User: The target is listed as RNA signal recognition particle 4.5S RNA from Escherichia coli, though the chain given is a protein.

Target sequence: MLMVLWLPFLPIKRMPIGKWPLRLRHCLKEFGALRIVECWASDVPDGKVTDFRMAVKAEENEEVVFSWIEYPSKEVRDAATQKMMSDPRMKEFGESMPFDGKRMIYGGFESIIDE

Starting minibinder: MSDREIKARIKYLLEEYAFKGGDPEDIVEELRELLDSTDDEDVREIAEKAIEAVEEGANMFSVMRFVFEYGLN

Modelled complex:
Amino acid sequence: MLMVLWLPFLPIKRMPIGKWPLRLRHCLKEFGALRIVECWASDVPDGKVTDFRMAVKAEENEEVVFSWIEYPSKEVRDAATQKMMSDPRMKEFGESMPFDGKRMIYGGFESIIDE
Amino acid sequence: MSDREIKARIKYLLEEYAFKGGDPEDIVEELRELLDSTDDEDVREIAEKAIEAVEEGANMFSVMRFVFEYGLN
């Protein structure tokens, strides 16, 4: 099982459900994604040193979104990023993404326990 | 290296940076070597803007937009 790509994403207040349009999600599946999950904050506690809101500099009127894409292996994920950098459909999606990328945190993760 | 090969290398380095955890300082160093290897003004501008993007902390969406804007796809 294999690879988790973590993309903490900060939505603008009262954003519609799904930052990832359906066409983009289909394209990512075509590139080898097994599962795409996008989550609204439900019970995100405040911390003293840090927390999910502080980590992305969330403002009082903003919610935190947590999303990830599951791939079967790092090799499949690496091939998917190459396709994202080359496929003309990605240009269309990139131009339509309605969020402040400067506060977004993202990265690749490998699960060490997956029950 | 031809200008075509330099552009392909710039795209590769941006992918390493934005998607594969490449160290920004190492990426900039290689981009500077590519910049110094060409006299073509358009290719030099692409390399200079790529360096600027990495140094400013561009995220994966900014990098993808860059790649398509400069025809590196």

Expert: All structures and binding effects discussed here are computed, and none is measured.

User: What happens with glutamine in place of the binder's Lys11, methionine in place of Leu14 and valine in place of Asn59?

Expert: Predicted affinity falls sharply, and the mutant has no reliable pose. In the starting design, Lys11 hydrogen-bonds to target Ser86, Asn59 hydrogen-bonds to the backbone of target Gly101, and Leu14 makes no lasting contact. Valine's side chain cannot form that Gly101 bond, which may contribute. The starting design remains the parent.

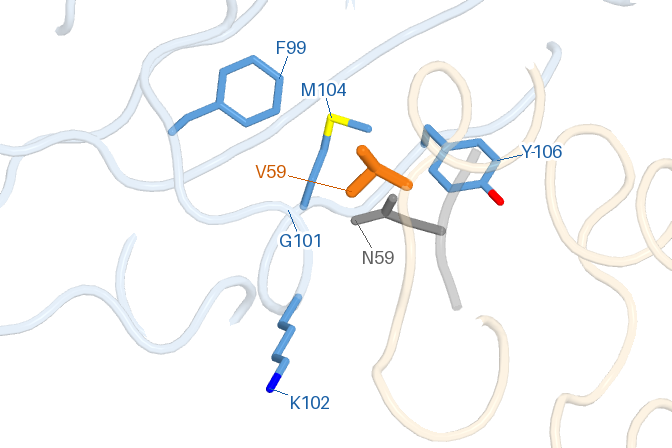
Valine in place of Asn59 near target Gly101 and Met104, with the old side chain gray, the new one orange and target residues blue. The close-ups each come from a single predicted structure, whose polar contacts are dashed; the text goes by what most predictions agree on, which may be fewer bonds.

User: How about tyrosine in place of Glu15, phenylalanine in place of Met64 and valine in place of Arg65?

Expert: This mutant is predicted to bind better and becomes the parent. Glu15 touches only target Met85, whereas Tyr15 lies against Thr81, Gln82 and Met85 and hydrogen-bonds to Thr81 and the Asp78 backbone. A ring tipped with a hydroxyl plausibly suits this partly greasy, partly polar helix face. Phe64 adds target Met85 to its predecessor's partners, Met84 and Met90. Val65 trades arginine's bond to the target's Gly94 backbone for contact with Gly94 and Glu95. Binder Lys20 also gains a salt bridge to Asp78. No replacement can be credited alone.

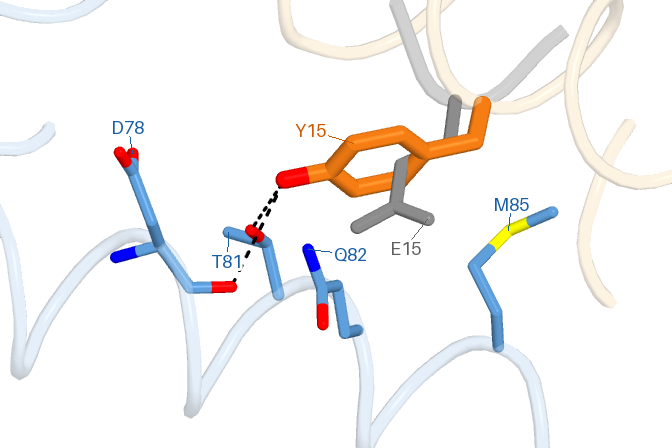
Tyrosine in place of Glu15, with target Asp78, Thr81, Gln82 and Met85.

User: And tryptophan in place of Lys11, isoleucine in place of Val63 and histidine in place of Phe68?

Expert: The modelled interaction gets stronger, so all three carry forward. Trp11 gives up lysine's bond to target Ser86 but spreads its ring over Gln82 and Met85. Ile63 touches target Met85, as valine does. His68 keeps phenylalanine's contacts from target Ser86 to Pro88 and with Lys91, while its polar ring adds a hydrogen bond to the Asp87 backbone.

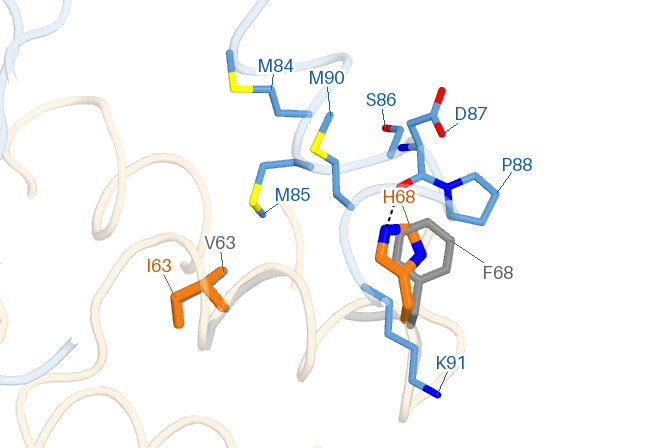
Histidine in place of Phe68 and isoleucine in place of Val63, with target Met85, Asp87, Pro88 and Lys91.

User: What does threonine in place of Ala18 do, with tyrosine in place of Phe64?

Expert: Predicted affinity is lower, and the parent stays. Thr18 retains the backbone hydrogen bond to target Tyr106, and Tyr64 still meets Met84, Met85 and Met90. However, binder Met60 loses its own backbone bond to Tyr106. A branched residue at 18 may disturb that region, or a hydroxyl may sit poorly among methionines.

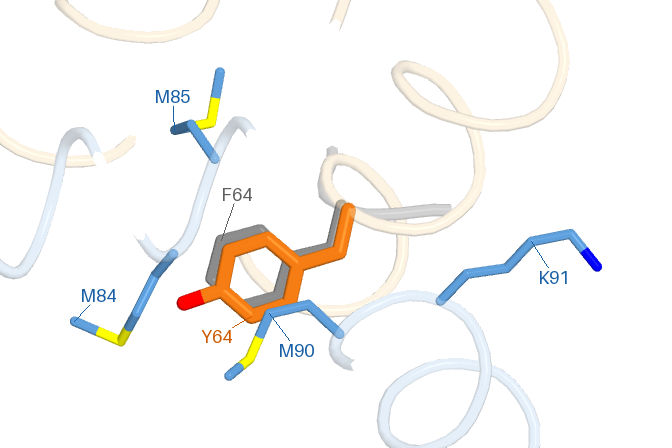
Tyrosine in place of Phe64, with target Met84, Met85 and Met90.

User: Suppose we put valine in place of Phe19, tyrosine in place of Met60 and isoleucine in place of Phe64.

Expert: The mutant is predicted to bind far more weakly, with no dependable placement, and is dropped. In the parent, Phe19 covers target Met3, Thr81 and Met85, Met60 reaches Leu5, Met104 and Tyr106, and Phe64 sits among methionines. Reshaping them together probably spoils the hydrophobic fit.

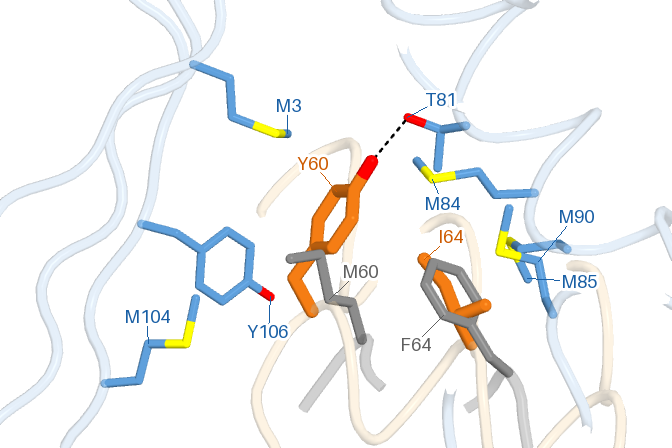
Tyrosine in place of Met60 and isoleucine in place of Phe64, with target Met84, Met90, Met104 and Tyr106.

User: What about histidine in place of Tyr15 and serine in place of Asn59?

Expert: Predicted affinity drops steeply, so neither is kept. His15 preserves the hydrogen bond to target Thr81 but not the one to the Asp78 backbone. Ser59 still touches target Gly101 but loses the bond to it and the contact with Met104. Both side chains seem too short for their predecessors' bonds. Binder Met60 again loses its backbone bond to Tyr106.

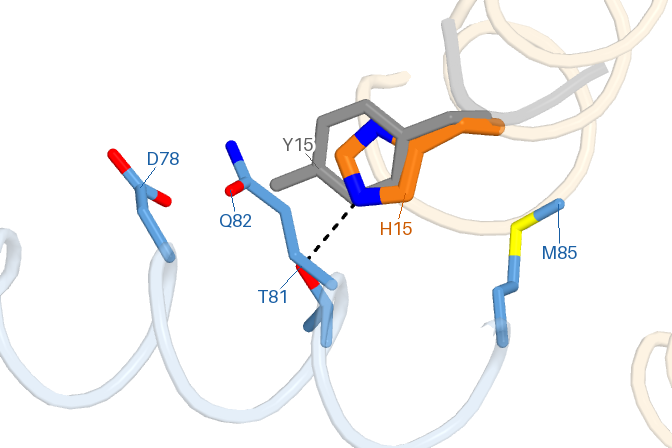
Histidine in place of Tyr15, with target Asp78, Thr81, Gln82 and Met85.

User: How does the binder fare with glutamine in place of Tyr12, proline in place of Glu41 and aspartate in place of Glu69?

Expert: It is predicted to bind more tightly, making this the new parent. Positions 12 and 41 have no persistent target contact before or after, so contacts cannot explain any part they play. Unlike Glu69, Asp69 forms a salt bridge with target Lys91, though it also approaches the like-charged Glu95. That bridge may help, even as binder His68 loses its hold on Ser86 and Asp87.

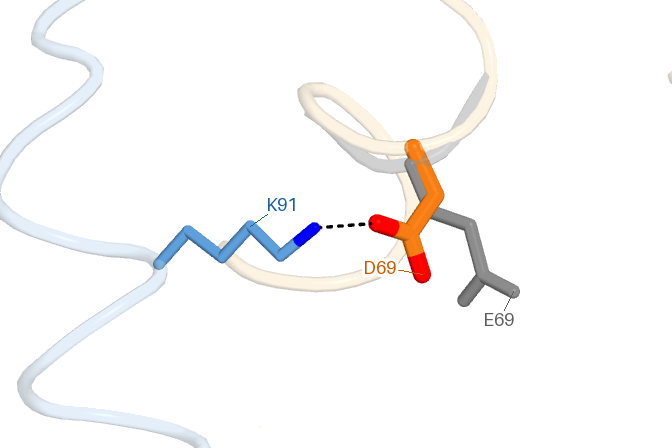
Aspartate in place of Glu69, with target Lys91.

User: Take valine in place of Phe19, tyrosine in place of Val65 and tyrosine in place of Asn73.

Expert: The modelled interaction gets much weaker, the pose is uncertain, and the parent stands. Valine offers less surface than Phe19 to target Thr81 and Met85. Tyrosine might crowd the spot Val65 occupies by target Lys91, Gly94 and Glu95, and replacing Asn73 may cost its bond to the target's Ser86 backbone.

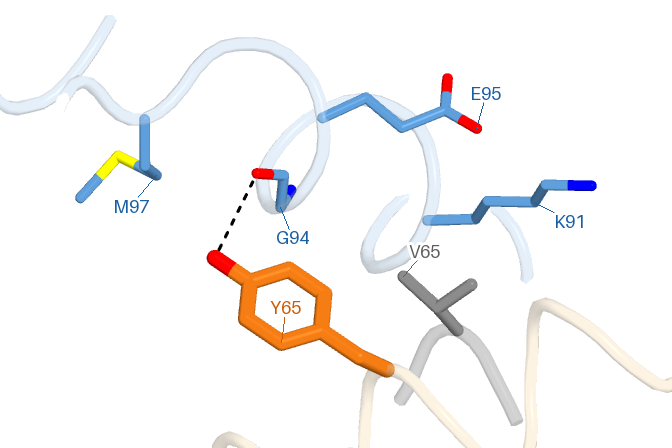
Tyrosine in place of Val65, with target Lys91, Gly94 and Glu95.

User: What follows from lysine in place of Tyr15, tryptophan in place of Phe61 and leucine in place of His68?

Expert: Predicted affinity is far lower, with no convincing pose, so the mutant is set aside. The parent's Phe61 nestles among target Gly94, Met97, Phe99 and Met104, where tryptophan may be too bulky. Lysine also removes Tyr15's ring and hydroxyl, and leucine alters the residue facing target Pro88 and Lys91.

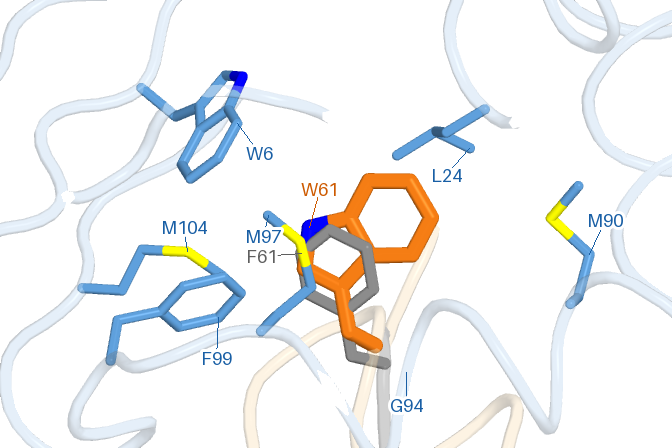
Tryptophan in place of Phe61, with target Met97, Phe99 and Met104.

User: And leucine in place of both Phe19 and Phe61, with serine in place of Asn73?

Expert: This one is predicted to bind much worse and is not kept. Its placement is unreliable, so any explanation is tentative. Leucine is hydrophobic but smaller and not flat, so it may underfill both the site by target Met85 and the one by Phe99. Serine may also miss Asn73's bond to target Ser86.

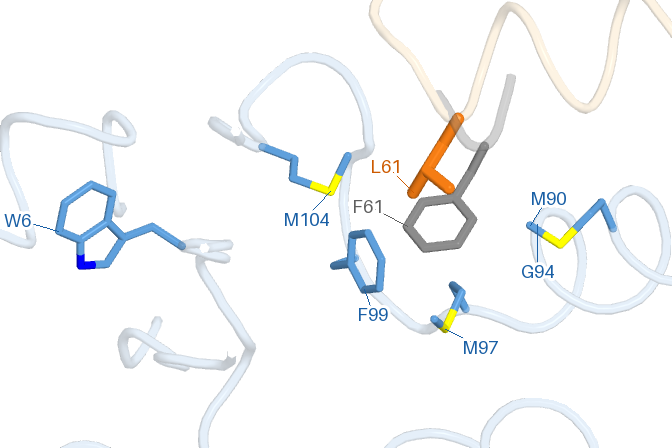
Leucine in place of Phe61, with target Met90, Met97, Phe99 and Met104.

User: What about glycine in place of Leu14, isoleucine in place of Ala18 and glutamate in place of Asp69?

Expert: Predicted affinity falls a long way, leaving the parent unchanged. Position 14 only grazes target Met85 either way, but glycine may destabilize the binder's first helix. Glu69 forfeits the salt bridge to target Lys91. Ile18 keeps its backbone bond to target Tyr106 and adds contact there, yet binder Met60 loses its bond to Tyr106, as in the Thr18 mutant. Position 18 may have little spare room.

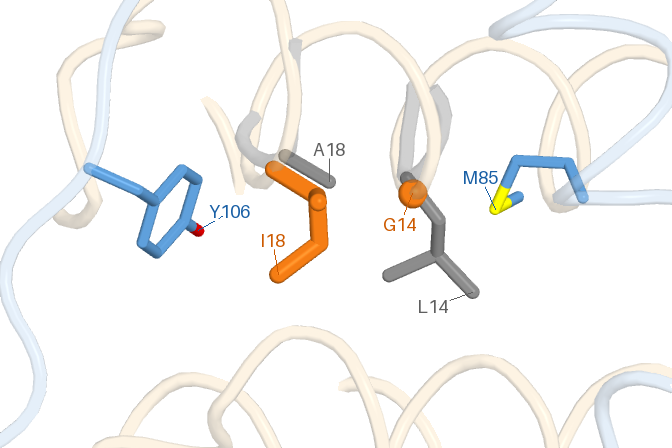
Isoleucine in place of Ala18 and glycine in place of Leu14, with target Met85 and Tyr106.

User: How do threonine in place of Tyr15 and tryptophan in place of Phe64 work out?

Expert: The modelled interaction weakens greatly, without a trustworthy pose, and both are discarded. Threonine has a hydroxyl but probably lacks tyrosine's reach toward target Asp78 and Thr81. Tryptophan may overfill the space beside target Met84, Met85 and Met90.

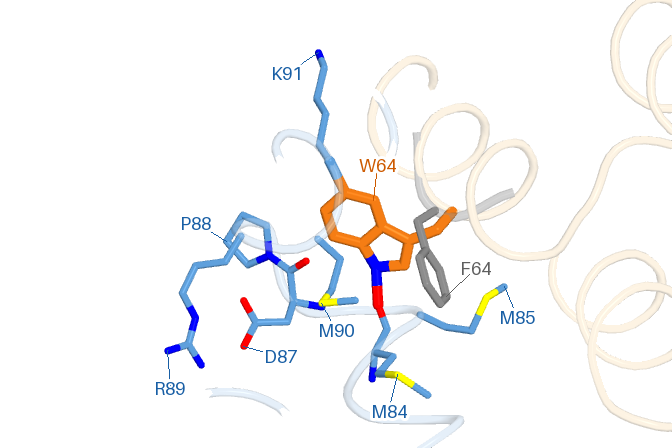
Tryptophan in place of Phe64, with target Met84, Met85 and Met90.

User: What happens with valine in place of Ile63 and proline in place of Phe64?

Expert: Predicted affinity rises, and this mutant becomes the parent. Val63, the starting residue, still touches target Met85. Pro64 meets the same methionines as phenylalanine, so an aromatic ring is not required. Proline often disrupts helices, but near a helix's beginning, as here, it is more easily tolerated. Its compactness may let the surfaces settle differently: binder Phe19 and Met60 now reach target Met84, and Asn59 reaches Tyr106, although Trp11 leaves Gln82. Valine's share cannot be separated out.

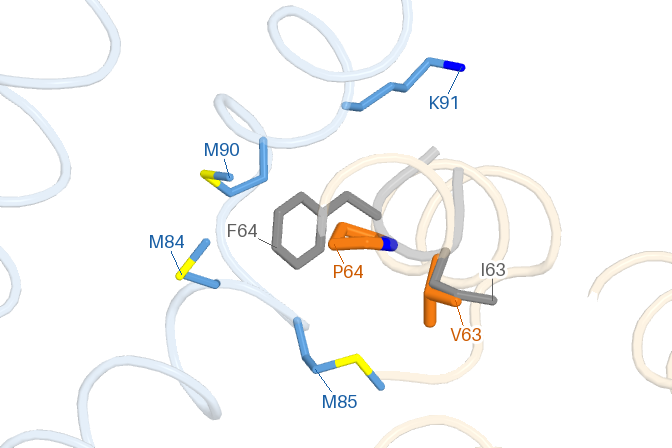
Proline in place of Phe64 and valine in place of Ile63, with target Met84, Met85 and Met90.

User: Consider aspartate in place of Glu56, valine in place of Asn59 and serine in place of Phe61.

Expert: The mutant is predicted to bind far worse, lacks a credible pose, and is dropped. Glu56 merely brushes target Lys102, but the parent's Phe61 sits in a pocket of target Leu5, Trp20, Leu24, Met90, Met97, Phe99 and Met104. Small, polar serine would probably leave it empty, while valine removes Asn59's bond to Gly101.

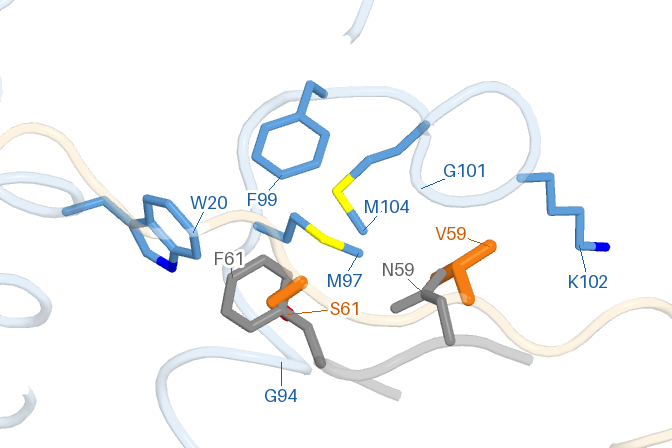
Serine in place of Phe61 and valine in place of Asn59, overlaid on the parent's pose, with target Trp20, Phe99, Gly101 and Met104.

User: And proline in place of Lys20, with glutamate in place of His68?

Expert: Predicted affinity is much lower, so the parent is retained. Pro20 touches target Tyr106 and avoids the like-charged Lys74, but sacrifices the salt bridge to Asp78. Glu68 contacts target Pro88 and Lys91 as histidine does, without forming a salt bridge. Binder Phe61 also loses target Leu24 and Met90, suggesting a shallower seat in its pocket.

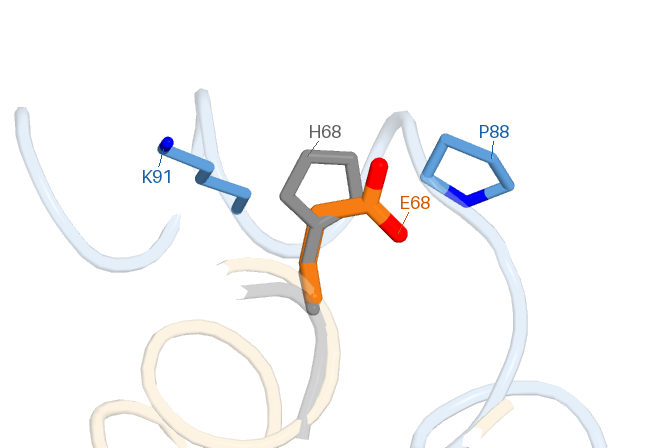
Glutamate in place of His68, with target Pro88 and Lys91.

User: What about phenylalanine in place of Tyr15, glycine in place of Ala18 and arginine in place of Val65?

Expert: The modelled interaction is far weaker, no pose is convincing, and none is kept. Phenylalanine lacks the hydroxyl for bonding to target Asp78 and Thr81. Glycine may loosen the backbone that bonds to target Tyr106, and arginine could bring positive charge near target Lys91.

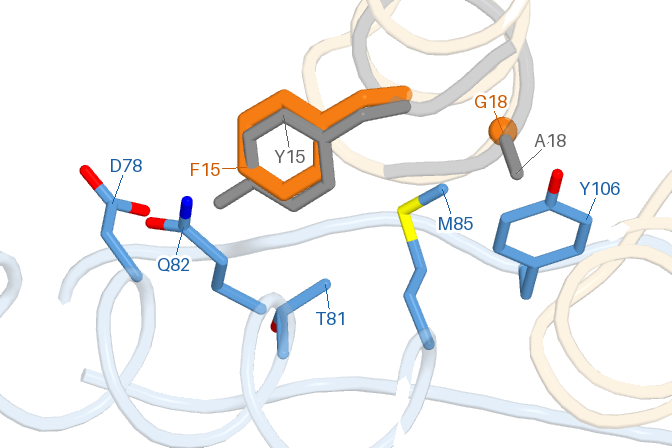
Phenylalanine in place of Tyr15 and glycine in place of Ala18, with target Asp78, Thr81 and Tyr106.

User: Which design comes out best, and what does this target want?

Expert: The parent carrying Pro64 is best, with a confidently modelled interface and far higher predicted affinity than the start. It differs by Trp11, Gln12, Tyr15, Pro41, Pro64, Val65, His68 and Asp69.

Final sequence: MSDREIKARIWQLLYEYAFKGGDPEDIVEELRELLDSTDDPDVREIAEKAIEAVEEGANMFSVPVFVHDYGLN

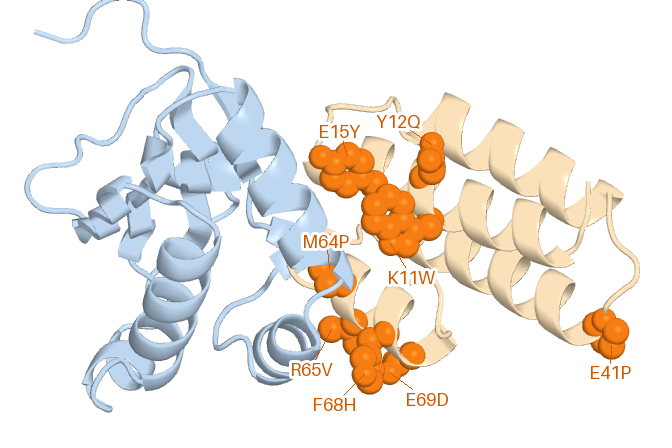
The final complex, with the target pale blue, the binder pale orange and side chains that differ from the start as orange spheres.

The predictions favor hydrophobic cover around target Met84 and Met85, supplied by binder Trp11, Phe19, Met60, Val63, Pro64 and Val67, with Phe61 filling the pocket by target Phe99. They favor polar anchors around that core: Tyr15 to target Asp78 and Thr81, Asn59 to Gly101, the Ala18 and Met60 backbones to Tyr106, and salt bridges from Lys20 to Asp78 and Asp69 to Lys91. Binder Val65 and His68 flank target Lys91.

Replacements always come in groups, so single-position lessons remain inferences. Still, the predictions argue against exchanging the binder's Tyr15, Phe19, Asn59 or Phe61, putting branched side chains at 18, placing tyrosine or tryptophan at 64, or giving up either salt bridge.